Side-chain changes in a minibinder designed against FliJ

The target is FliJ from Chrysiogenaceae, a helical protein of the bacterial flagellar export apparatus. The sequence used here, which may be one domain of the protein, is: MAFRFRFQKVLEHRQRQLDMQQKVIAEFRRKKLAAGERKRSHEALLLQDTEHVRQCRLKGDMATAQLFYDYLPAHTKAIRNCEIEIASLENEIRRATEKLKDLFKQKRSLEFLRDRDLLRHQEHERREEEKMLAEINTIKYATNQREGVTP

The site lies along two target helices and the loop between them. The starting design is a 66-residue minibinder with the sequence: SAQIEAIIRSLIPARDKFGSLLRDARRSGASGIKIETLASLYRLANDHIRANRRELRRERRRERRR

In the starting complex, the binder's first helix sets S10, L11, A14 and F18 against the target stretch from D61 to F68. Its second helix places I33 by target R38 and H42, and lays T37, S40, L41, L44, A45 and H48 along target L67, F68, Y71 and H75. All structures and binding effects described here are computed, and none is measured. Each variant is made from the best design so far and compared with it.

The first variant carries F18->H, and per the model its binding falls below that of the starting design. F18, on the binder's first helix, rests against target F68. With histidine there, the complex has no reliable predicted arrangement. A smaller, more polar ring is probably a poorer partner for this hydrophobic surface, and phenylalanine stays.

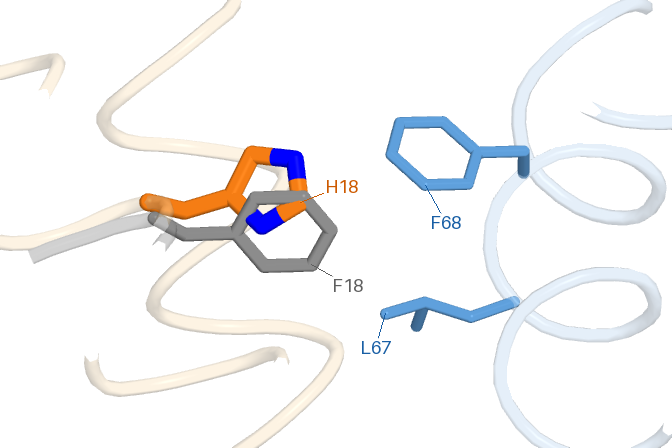
F18->H is shown near target L67 and F68, with the old side chain in gray, the new one in orange and target residues in blue. These views use one predicted model apiece and draw its polar contacts as dashes; the description keeps to bonds found in a majority of the models.

For T37->S, the predicted affinity is an improvement over the starting design. On the binder's second helix, threonine touches target Y71 and H75, whereas serine keeps only Y71. The contacts do not explain why less should be better, though removing a methyl group may ease the fit against the tyrosine. S37 is carried forward.

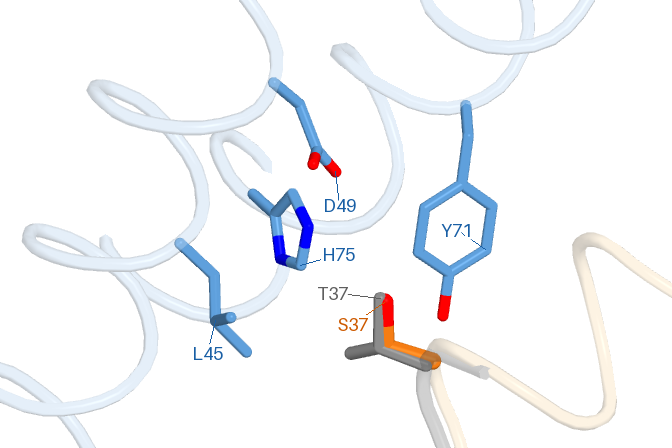
T37->S is shown with target L45, D49, Y71 and H75.

A variant with S10->N is expected to come out behind the best design so far. The serine, on the binder's first helix, makes a hydrogen bond to D61 in the target's loop. Asparagine is also a potential donor, but it makes no such bond and only grazes target A63. Its larger amide may sit awkwardly beside the loop, and the mutation is dropped.

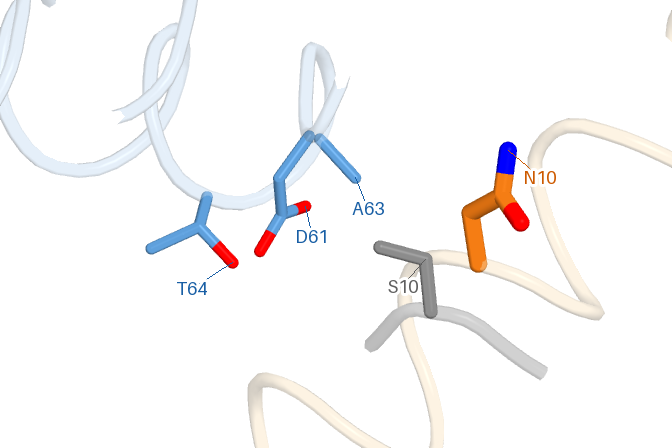
S10->N is shown with target D61, A63 and T64.

The computed effect of S10->H together with S40->F is a large reduction in binding. Before the change, binder S10 bonds to target D61 and binder S40, on the second helix, lies against target Y71. Afterward the binder cannot be placed with confidence. Both mutations put a ring where a small side chain was, so crowding is plausible, but neither can be blamed separately. Both serines remain.

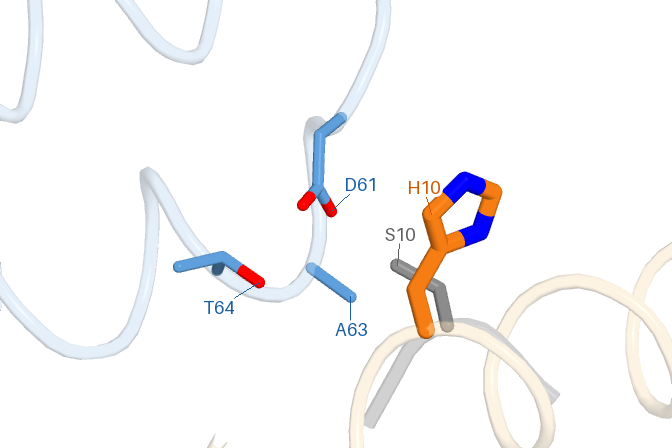
S10->H is shown with target D61, A63 and T64.

With K34->G and S37->A, modelled binding drops far below the best design so far. Binder K34 lightly brushes target L45 and Q48, and binder S37 meets target Y71, but the variant yields no dependable complex. Glycine may destabilize the second helix, and alanine removes a hydroxyl beside the tyrosine. Either could matter, and the pair is discarded.

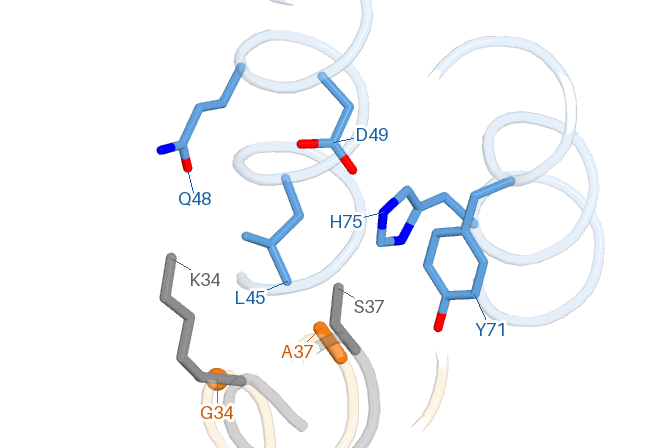
K34->G and S37->A are shown with target L45, Q48, D49, Y71 and H75.

For I33->L, the affinity prediction is a steep decline from the best design so far. Binder I33 nestles against target R38, S41 and H42, while the leucine variant has no well-defined binding position. The two side chains are alike in size and hydrophobicity, which points to shape: isoleucine branches at the beta carbon, and leucine one carbon farther out. Isoleucine is retained.

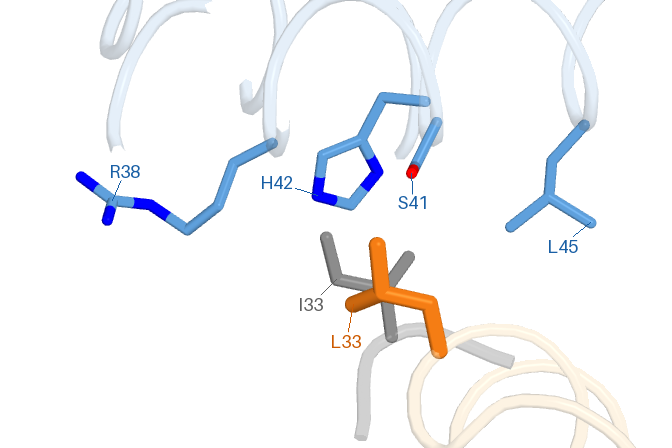
I33->L is shown with target R38, S41, H42 and L45.

The S10->G variant is predicted to come out about level with the best design so far. The hydrogen bond to target D61 disappears, glycine makes only glancing contact with target A63, and binder A14 picks up contact with target T64. The bond thus seems dispensable, or at least replaceable, and the earlier penalty for asparagine more likely reflects its bulk. With no gain, the design keeps S10.

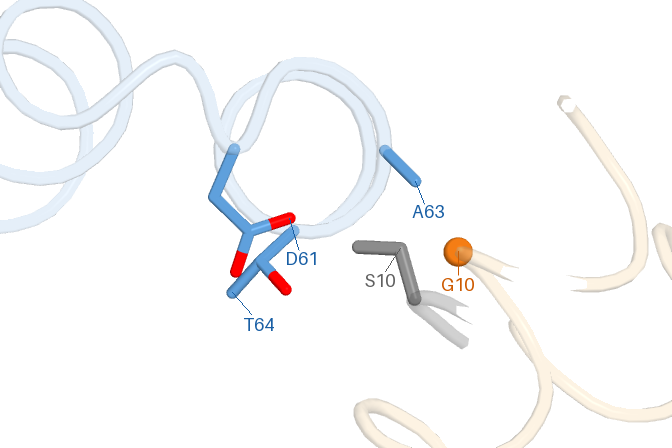
S10->G is shown with target D61, A63 and T64.

The modelled effect of I33->V with L44->M is an improvement in binding. Valine preserves the beta branch and the contacts with target R38, S41 and H42. Farther along the binder's second helix, L44 touches target L67 and D70, and the flexible methionine keeps these while also reaching Y71. The added contact could account for the gain, but the mutations are not tried separately, so the credit belongs to the pair. V33 and M44 both join S37 in the best design so far.

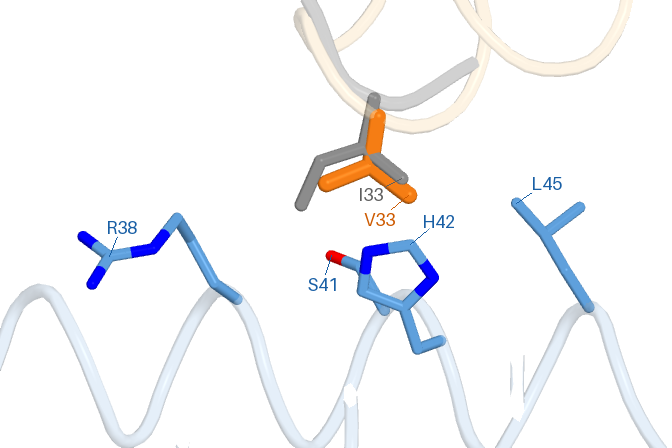
I33->V is shown with target R38, S41, H42 and L45.

Per the model, F18->W moves binding sharply downward. The contact between binder F18 and target F68 gives way to a complex too uncertain to interpret. Since histidine also fares worse, an aromatic ring alone is evidently insufficient. The position seems to suit the size and nonpolar character of phenylalanine, which is kept.

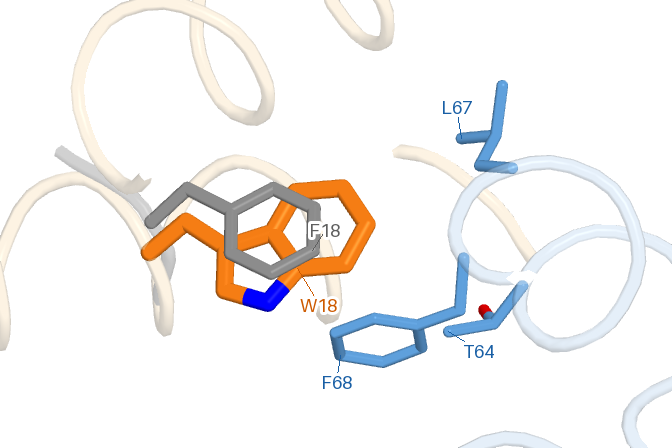
F18->W is shown with target T64, L67 and F68.

For L41->F, the computed affinity marks a large decline from the best design so far. Binder L41, on the second helix, fits against target F68 and Y71, and with phenylalanine no trustworthy placement emerges. Aromatic neighbors might seem to invite another ring, but a wider, rigid side chain probably cannot fit the space that leucine occupies. L41 stays.

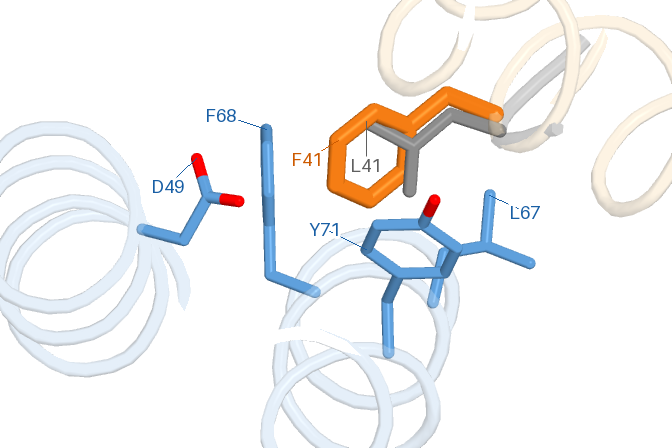
L41->F is shown with target D49, L67, F68 and Y71.

A variant bearing A45->D is expected to finish far behind the best design so far. The methyl group of binder A45, on the second helix, lies against target L67. With aspartate, the prediction no longer settles on a binding arrangement. A larger, charged group would be costly to bury against leucine, and the mutation is rejected.

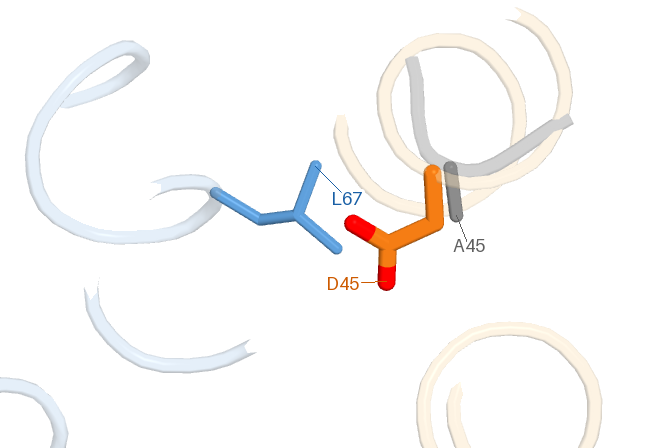
A45->D is shown near target L67, with the variant laid onto the earlier design's pose.

The predicted effect of S40->K is a large loss of binding. Lysine touches target Y71 just as the binder's serine does, so the contacts leave the loss unexplained. Its length or charge may be unwelcome here, and a need for a small residue would also fit the earlier double mutation containing S40->F. Serine is retained.

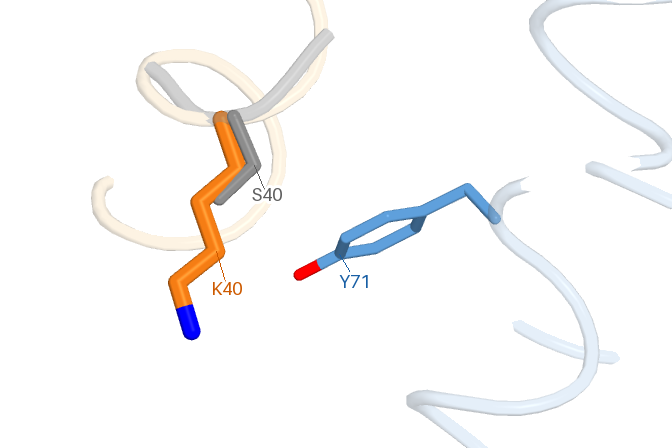
S40->K is shown with target Y71.

After V33->A and K34->I, binding in the model falls far below the best design so far. Binder V33 had rested on target R38, S41 and H42, with binder K34 just reaching target L45, and the variant's position on the target is unresolved. Alanine may leave the valine's space underfilled, or isoleucine may fit poorly in place of lysine. The two effects cannot be separated, and neither mutation is kept.

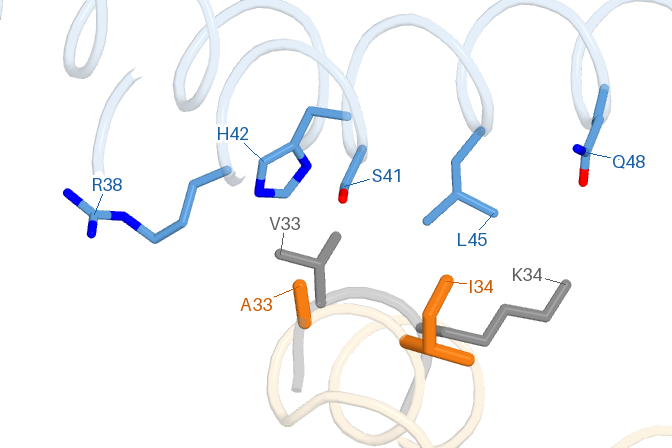
V33->A and K34->I are shown with target R38, S41, H42, L45 and Q48, with the variant laid onto the earlier design's pose.

For V33->M alone, the predicted affinity is again a steep decline. Methionine keeps target S41 and H42 but exchanges R38 for L45. Elsewhere, binder F18 gains contact with target L67 and binder S10 loses its hydrogen bond to target D61, suggesting that the longer side chain shifts the whole binder. Together with the leucine result, this implies a preference for a compact, beta-branched residue. V33 remains.

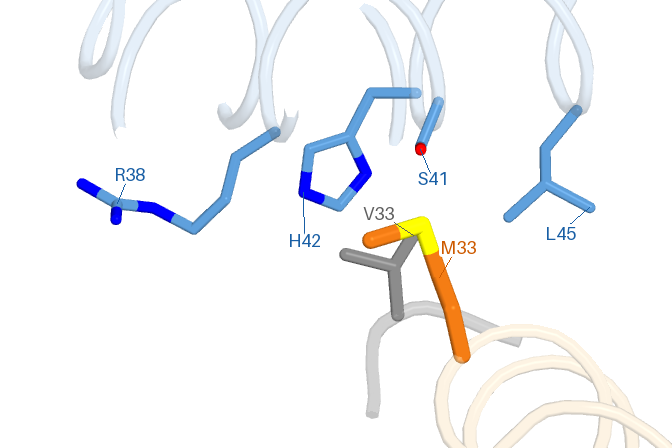
V33->M is shown with target R38, S41, H42 and L45.

The A45->N variant is predicted to land far behind the best design so far. The binder's alanine had touched target L67, and asparagine, like aspartate, leaves no credible complex. Because asparagine is neutral, charge cannot be the whole explanation at this position. Size or polarity is the likelier obstacle, and alanine stays.

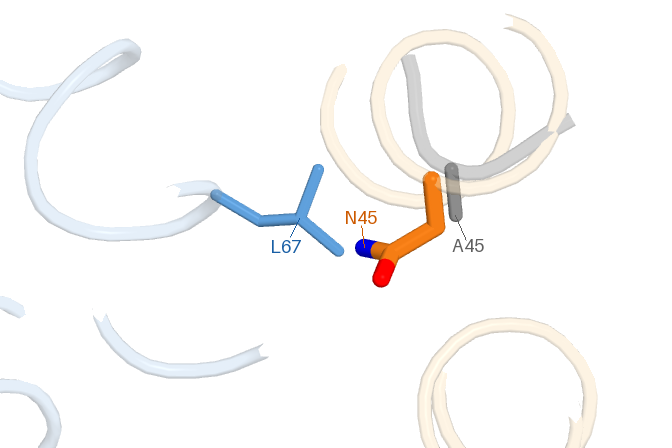
A45->N is shown near target L67, with the variant laid onto the earlier design's pose.

The computed effect of L21->M is an improvement in binding. Binder L21, on the first helix, has no consistent contact with the target, whereas methionine just reaches target H52 and F68. Binder F18 also gains contact with target T64 and L67, while binder S10 loses its bond to target D61 and binder L11 leaves target A63 and L67. The new methionine contacts are faint, so the benefit may come from a reseating of the first helix around F18. M21 is carried forward.

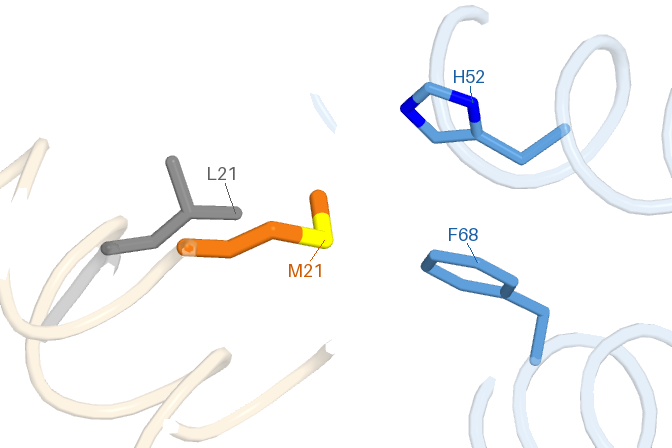
L21->M is shown with target H52 and F68.

With S20->A, modelled binding moves neither up nor down to any clear degree. At this position on the binder's first helix, neither serine nor alanine makes lasting contact with the target, which is consistent with the lack of effect. The mutation is not adopted.

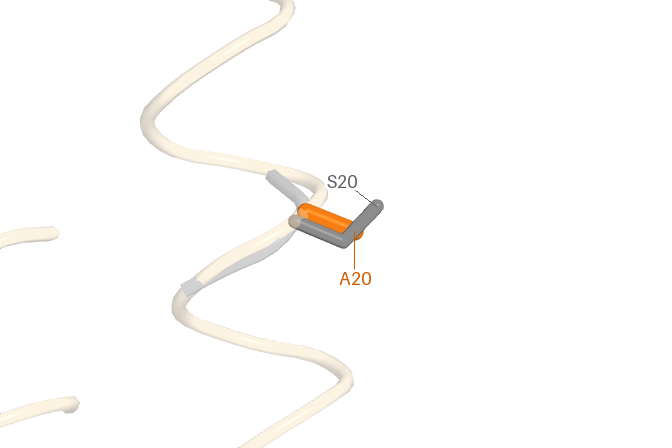
S20->A is shown, with no target residue close enough to be drawn.

The best design overall combines L21->M, I33->V, T37->S and L44->M. It is predicted to bind far better than the starting design, with a confidently modelled interface. Its sequence is: SAQIEAIIRSLIPARDKFGSMLRDARRSGASGVKIESLASLYRMANDHIRANRRELRRERRRERRR

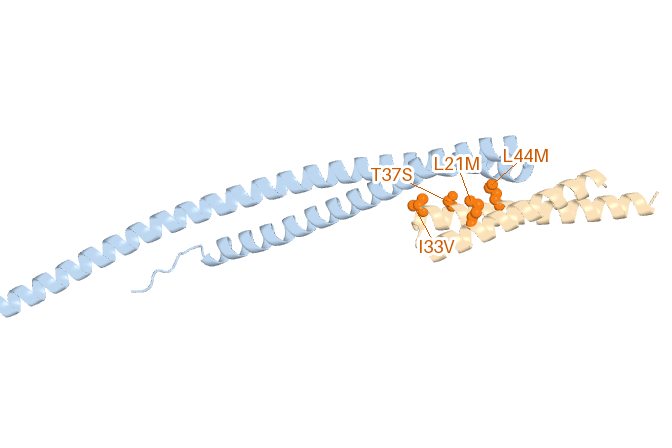
The whole final complex is shown with the target in pale blue, the binder in pale orange and the side chains that differ from the start as orange spheres.

The predictions favor a binder that covers target L67, F68 and Y71 with closely fitted, mostly nonpolar side chains. On the binder, this means phenylalanine at 18, leucine at 41 and alanine at 45, with A14 lying against target A63 and T64. Methionine is favored at 21, at the edge of the interface, and at 44, although the latter is supported only in combination with V33. Serines at binder positions 37 and 40 suit target Y71. Binder position 33 calls for a beta-branched residue against target R38, S41 and H42, while neighboring K34 lies against target L45. The hydrogen bond to target D61 appears optional.

The predictions disfavor larger rings at binder positions 18 and 41, histidine at 18, aspartate or asparagine at 45, lysine at 40, leucine or methionine at 33, and anything bulkier than serine among the residues tried at 10. On this surface, the computed gains come from conservative adjustments of shape, while added bulk or polarity at close contacts tends to be costly.